# Tuning a minibinder against a DUF1735 domain-containing protein

The starting design was a 72-residue minibinder modelled against a DUF1735 domain-containing protein from a Saprospiraceae bacterium. All structures, and all judgments of stronger, weaker or unchanged binding, were computed rather than measured.

Target sequence: MKQIHFLSGLVLLISITLSCSKDNDSSQACSNFPVLSQSITLNGTSTKLSIAQLILTSEAGEDEYNMSISTVSSDCNKQTTFSLNINLPSGTKLNGTYPITDFFLADFQEFSGNYLTQVISPTSQNIVELDSGTIKVVDKGSKLYNFDLSAVLAGTGERVTLKGDVQF

Starting binder: MLKINIDIYYGDRKAKVVSVDVDEREKEKDGKKIYGYQFQIQFIDENGFLRSIIVLLKRYEPKPISISITIK

Computed backbone of the complex, before any changes:
Amino acid sequence: MKQIHFLSGLVLLISITLSCSKDNDSSQACSNFPVLSQSITLNGTSTKLSIAQLILTSEAGEDEYNMSISTVSSDCNKQTTFSLNINLPSGTKLNGTYPITDFFLADFQEFSGNYLTQVISPTSQNIVELDSGTIKVVDKGSKLYNFDLSAVLAGTGERVTLKGDVQF
Amino acid sequence: MLKINIDIYYGDRKAKVVSVDVDEREKEKDGKKIYGYQFQIQFIDENGFLRSIIVLLKRYEPKPISISITIK
């Protein structure tokens, strides 16, 4: 349990005197939060996966990969999700290095996607498109993929990375 | 009119979907229409956490969309 409080003079005093907790804990703070046993490197930091979802649809000579990869911070207060889409010609394996392009403009063999950051307390979220970058994907078989993603976020121009194995 | 069905499960137990926001656009390429959909899905998990996921889909016909997600 964490208690952090905002401040005017009287409110500050109340907040400080009422908020004693020790927190040892990221694993205990997460005891009810669903995590997968796998970890991945997000922005240079090892973090736990919480969602790994692949939707593969074949239509009109195309294979559409829709991938959602969610991570959770060690205290489970922050979730980061990559939502990725790529269309390949039917029968083409998802394996190689692909550019990142705007979702509505992306052509075959171009990734597009979004970067979602969600904070639980205090509640906030932010969704931005991946503006540019690359994703290297190695198909390791049985829906196991290695990702090496480096992207620039739309608007702010922040660089983000995701590296490691994802079992779908 | 686009018909959407979204189910989210914890194992075999259904989560409560709180909201679905859909951004829909179309693009024309080589005389074919391509329909793009961005779904932002918010749901309450079994332990009461508000969670969000984004699904990006392309279609060549405006037909019903069914999304099923299982969280462990």

The binder's fourth strand lay along the target's strands, with binder Ile54, Leu56 and Lys58 making backbone hydrogen bonds to target Ser83, Asn85, Asn66 and Glu64. From the second strand, binder Arg25, Lys27 and Lys29 met the target loop bearing Phe104 and Asp107. Binder Phe49 rested on another loop, at target Asn32 and Phe33. Every substitution below was made in the binder.

## Trial 1

With Lys27→Arg/Leu56→Met, the binder was predicted to grip the target better. Lysine 27 had only rested on target Phe104, whereas arginine also reached target Leu105 and hydrogen-bonded to the backbone of target Phe104 and Ala106. Its guanidinium group can serve several carbonyls at once. The flexible methionine kept leucine's contacts and added target Ser83 and Leu84. Either substitution may have helped, and both were carried forward.

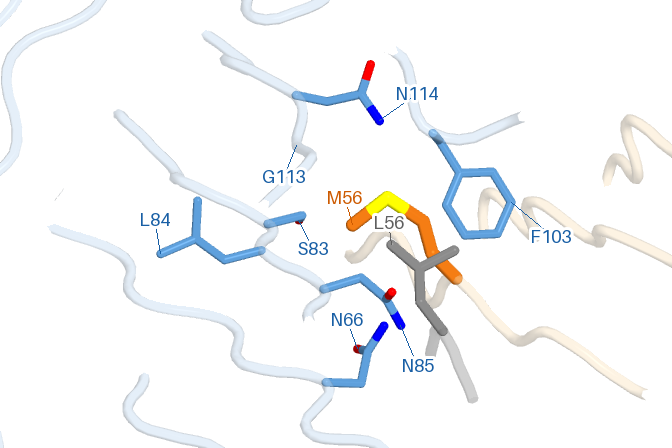
Leu56→Met, with the old side chain gray, the new one orange, and target residues including Ser83, Leu84, Asn85 and Phe103 blue. Here and below, any dashes link polar atoms that lie close in one sampled model; the discussion ignores those that don't recur across predictions.

## Trial 2

After Gln38→Lys/Ile71→Leu, the binder was expected to hold on about as tightly as the running best, which stayed in place. The third-strand lysine still lay against target Phe103 and Phe104 and added a salt bridge to target Glu129, while the leucine met target Leu18. However, the binder shifted, and its Thr70 lost a backbone hydrogen bond to target Gln53. Gains and losses may have cancelled.

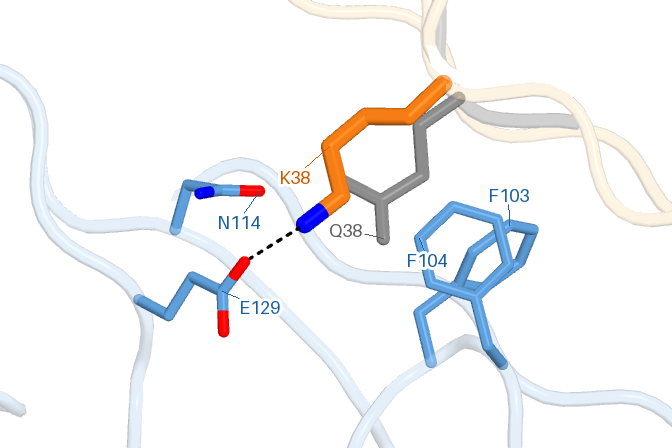
Gln38→Lys with target Phe103, Phe104, Asn114 and Glu129.

## Trial 3

The Ser19→Arg/Arg59→Glu/Lys72→Leu variant was predicted to bind far worse and was dropped. It could not be placed reliably on the target. Binder Ser19 and Lys72 had made little or no contact, but binder Arg59 had formed a salt bridge with target Glu64. Setting one acid opposite another was the likeliest cause.

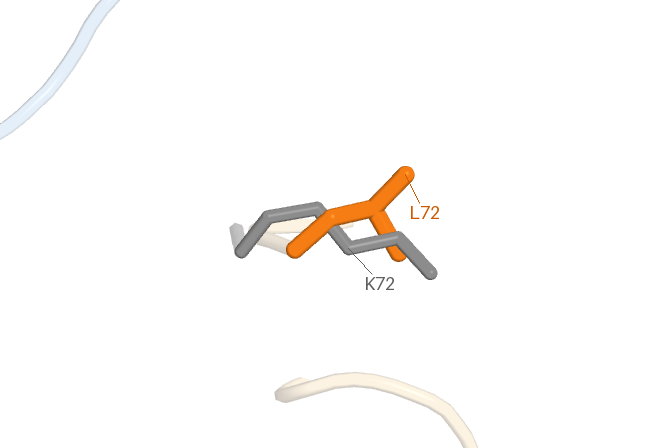
Lys72→Leu laid onto the earlier pose, with no target residue near enough to draw.

## Trial 4

With Phe49→Tyr/Ile69→Leu, the computed grip was about the same, and the running best stood. The binder shifted, and position 49 exchanged target Asn32, Phe33 and Pro34 for target Ala29 and Ile120, hydrogen-bonding to the alanine's backbone. Position 69 kept target Ile55 but let go of target Gln53. These conservative substitutions apparently traded contacts of similar worth.

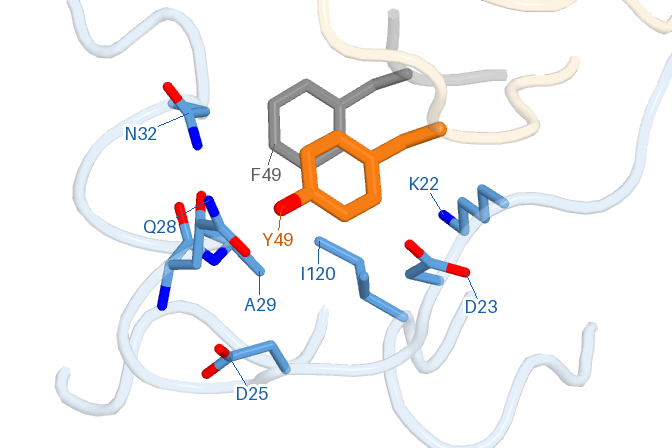
Phe49→Tyr with target residues including Ala29, Asn32 and Ile120.

## Trial 5

After Glu24→Asp/Val55→Asp, the binder was expected to hold on far more loosely than the running best and was discarded. No dependable bound arrangement emerged. Binder Glu24 had lacked a lasting contact, whereas binder Val55 had lain against target Ile55. Aspartate is costly to bury and forms strands poorly, so it plausibly disrupted the fourth strand.

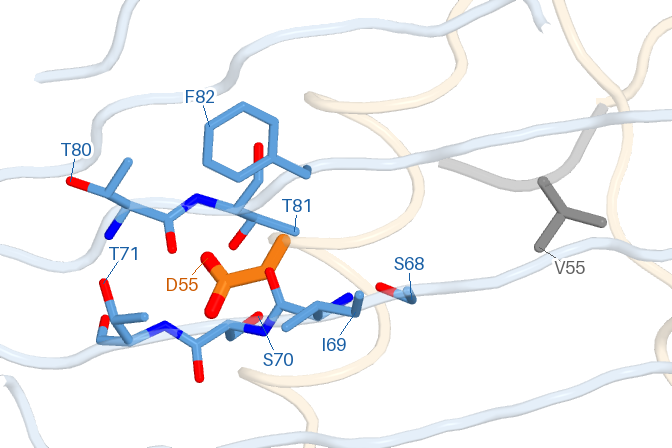
Val55→Asp laid onto the earlier pose, with target residues including Ser68, Ser70 and Thr81.

## Trial 6

The Arg51→Gln/Ser52→Asp/Ile71→Phe variant was predicted to bind better and became the running best. The broad phenylalanine ring settled against target Gln53, which isoleucine had only grazed. The aspartate kept serine's hydrogen bond to target Gln125, while the glutamine gave up arginine's bonds to target Ser50 and Gln79. Binder Val55 also parted from target Ile55. The ring may have helped, but with such losses the contacts did not fully explain the gain.

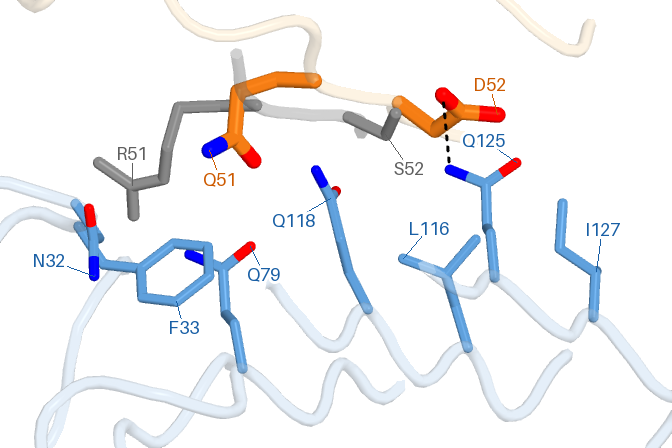
Arg51→Gln/Ser52→Asp with target residues including Phe33, Gln79, Gln118 and Gln125.

## Trial 7

With Arg27→Glu/Phe49→Tyr/Tyr60→Phe, the modelled grip was far worse, and nothing was kept. Binder Arg27 had bonded to the backbone of target Phe104 and Ala106 and paired with target Asp107. Glutamate merely leaned on target Phe104. A carboxylate cannot donate those bonds and repels aspartate, which probably mattered most. Position 60 also lost its hydrogen bond to target Glu62, while the new tyrosine stayed beside target Asn32.

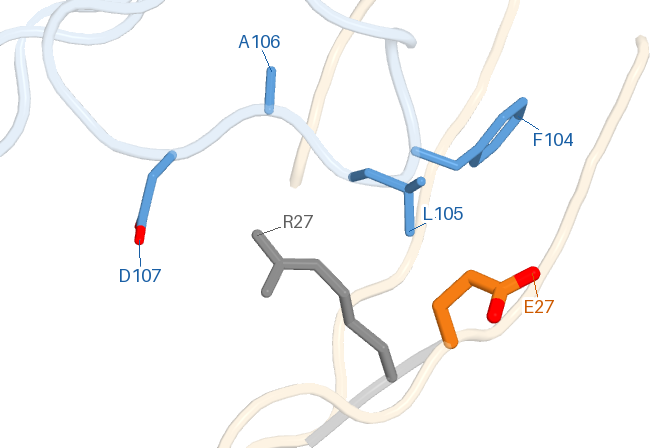
Arg27→Glu with target Phe104, Leu105, Ala106 and Asp107.

## Trial 8

After Gly36→Val/Asp45→Leu/Phe49→Met, the predicted hold was looser than that of the running best, which was retained. Each new side chain found a partner: valine met target Phe103 and Phe104, leucine met target Pro34, and methionine met target Asn32, Phe33 and Ile120. These contacts did not explain the decline, although the binder's shifted position suggested that the added bulk fitted awkwardly.

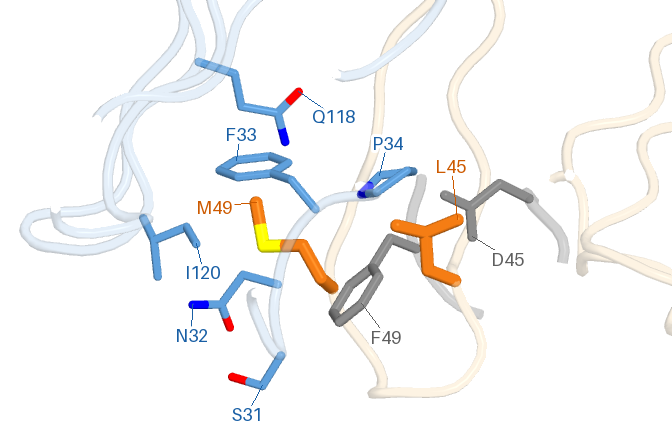
Asp45→Leu/Phe49→Met with target residues including Asn32, Phe33, Pro34 and Ile120.

## Trial 9

The Arg25→Pro/Phe71→Tyr variant was computed to bind far worse and was set aside, with no trustworthy placement on the target. Binder Arg25 had rested on target Phe104, and binder Phe71 on target Gln53. Proline lacks a backbone amide hydrogen and may have broken the second strand, a likelier cause than tyrosine's added hydroxyl.

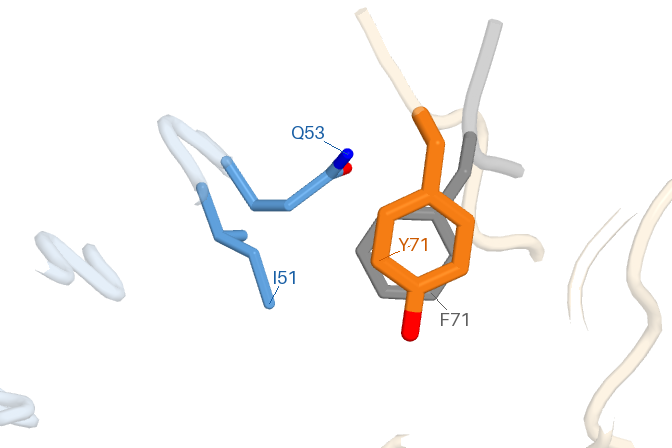
Phe71→Tyr with target Ile51 and Gln53.

## Trial 10

With Asp52→Ser/Thr70→Asp, the binder was predicted to grip better, and both substitutions were kept. The restored serine still hydrogen-bonded to target Gln125, and position 70 retained its backbone bond to target Gln53. In effect, a negative charge moved from the fourth strand to the fifth. The unchanged contacts offered no explanation.

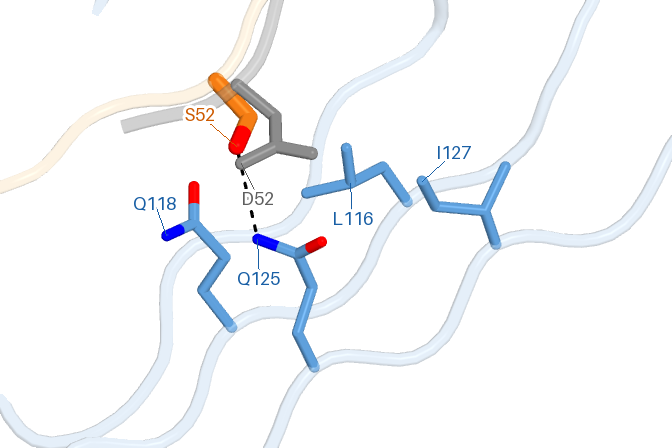
Asp52→Ser with target Leu116, Gln118, Gln125 and Ile127.

## Trial 11

After Lys29→Arg/Ser52→Arg/Ile54→Gln, the binder was expected to hold on far more loosely than the running best and was rejected. The glutamine hydrogen-bonded to target Ser83 and Asn114 but lost isoleucine's nonpolar contact with target Ile127. Binder Arg29 gained bonds to the backbone of target Leu105 and Ala106, while binder Arg27 lost those to target Phe104 and Leu105. Position 52 kept target Gln125. Poorer hydrophobic packing, or neighbouring arginines competing for one loop, could have been responsible.

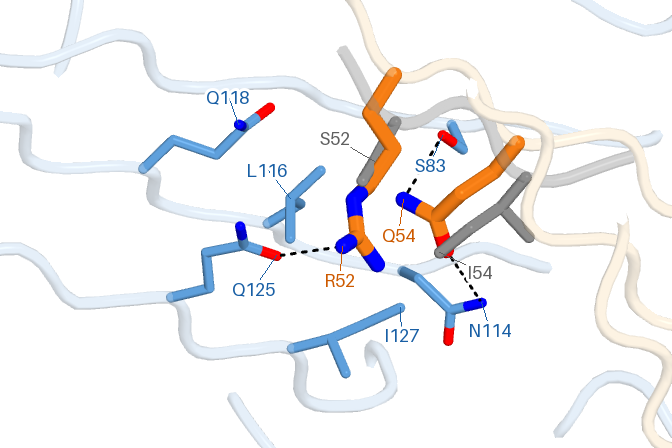
Ser52→Arg/Ile54→Gln with target residues including Ser83, Asn114, Gln125 and Ile127.

## Trial 12

The Ile4→Val/Val18→Ile/Ser68→Glu variant was predicted to bind better and became the running best. None of these strand positions touched the target consistently, before or after. Elsewhere, binder Ile54 regained a backbone hydrogen bond to target Ser83, and binder Ser52 lost its bond to target Gln125. The benefit was presumably indirect, perhaps through the packing of the binder's own strands.

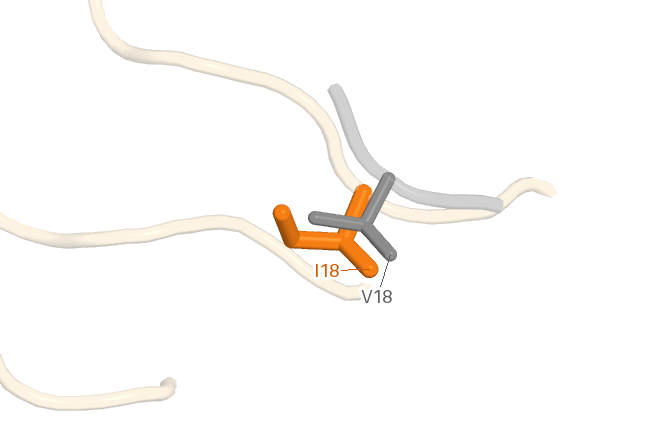
Val18→Ile, with no target residue near enough to draw.

## Trial 13

With Lys29→Glu/Gln40→Ser/Ile69→Leu, the computed grip was far worse, and the variant was dropped. The charge reversal removed a salt bridge to target Asp107, the short serine no longer reached target Gln125 or Ile127, and the binder moved. The leucine kept only target Ile55, but it had been tolerated in trial 4, so the other substitutions seemed more to blame.

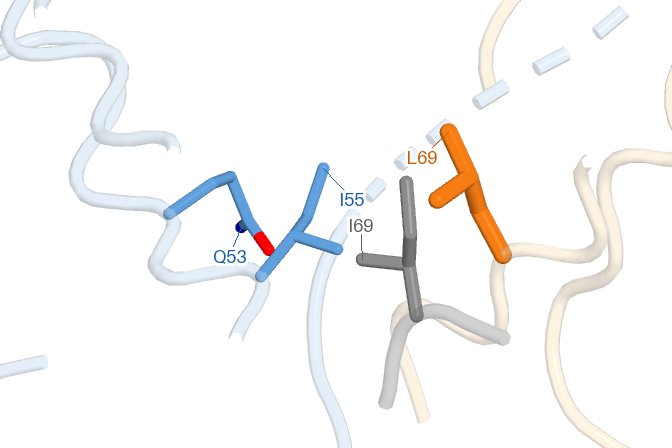
Ile69→Leu with target Gln53 and Ile55.

## Trial 14

After Arg25→Ile/Asp45→Asn/Leu50→His, the predicted hold was far looser than that of the running best, which stood. Locally, little changed: isoleucine still met target Phe104, histidine kept the backbone bond to target Gln118, and asparagine gained a bond to the backbone of target Asn32. However, the binder shifted, and its Arg27 lost its links to target Ala106 and Asp107. That indirect loss may have outweighed the new bond.

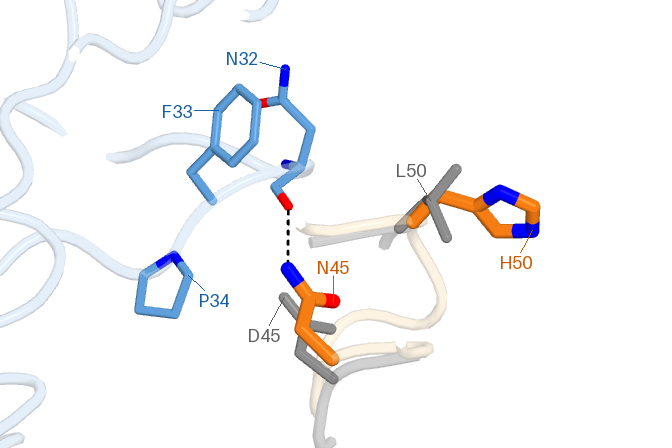
Asp45→Asn/Leu50→His, with the old binder laid onto the new pose beside target Asn32, Phe33 and Pro34.

## Trial 15

The Arg27→Lys/Ser52→Thr/Met56→Phe variant was predicted to bind far worse and was discarded. Lysine kept only the bond to the backbone of target Phe104, suggesting that charge alone could not replace arginine. The rigid phenylalanine lost methionine's contact with target Leu84 and its backbone bond to target Asn85. Threonine's contacts with target Leu116 and Gln125 evidently did not compensate.

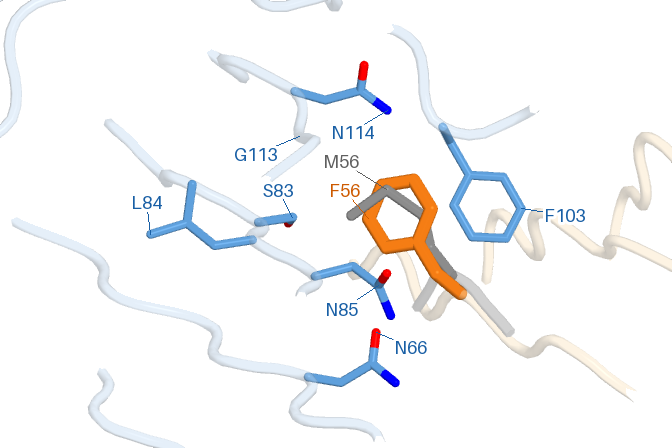
Met56→Phe with target residues including Asn66, Leu84, Asn85 and Phe103.

## Trial 16

With Asp7→Glu/Ser66→Lys, the modelled grip was about the same, and the running best was unchanged. Neither position engaged the target steadily with either side chain. Binder Gln42 gained a hydrogen bond to target Gln125, without apparent benefit.

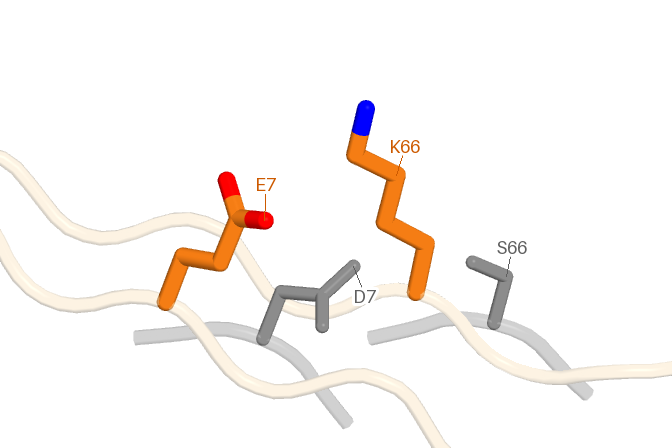
Asp7→Glu/Ser66→Lys, with no target residue near enough to draw.

## What the target wants from a binder

The overall best design came from trial 12 and was predicted to bind far better than the start. It carried Ile4→Val/Val18→Ile/Lys27→Arg/Arg51→Gln/Leu56→Met/Ser68→Glu/Thr70→Asp/Ile71→Phe.

Final binder: MLKVNIDIYYGDRKAKVISVDVDEREREKDGKKIYGYQFQIQFIDENGFLQSIIVMLKRYEPKPISIEIDFK

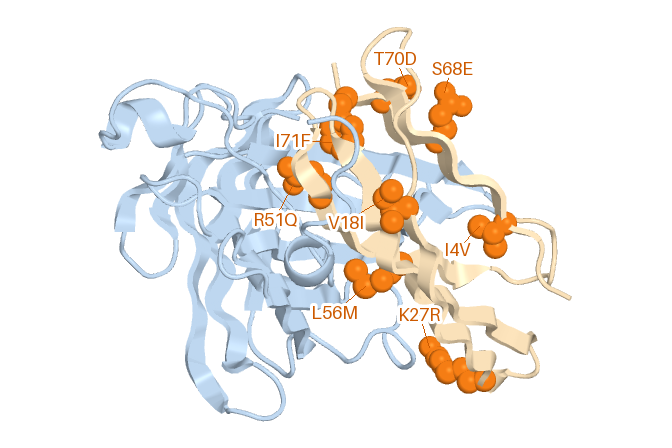
The final complex, with the target pale blue, the binder pale orange, and side chains that differ from the start as orange spheres.

Because substitutions always came in groups, preferences at single positions remained inferences. The predictions favored a fourth strand anchored through its backbone, with nonpolar Ile54 and flexible Met56 on the binder, and binder Arg59 facing target Glu59 and Glu64. At the target loop from Phe104 to Asp107, they favored binder Arg27 as a multiple hydrogen-bond donor, supported by a positive Lys29. The best design also set a long polar side chain, binder Gln40, against target Gln125, and aromatic rings, binder Phe49 and Phe71, against target Phe33 and Gln53 respectively.

The predictions disfavored variants with acids at binder positions 27, 29, 55 or 59, proline in the second strand, glutamine at 54 or phenylalanine at 56. Extra contacts brought no predicted gain when they came with a shift of the whole binder.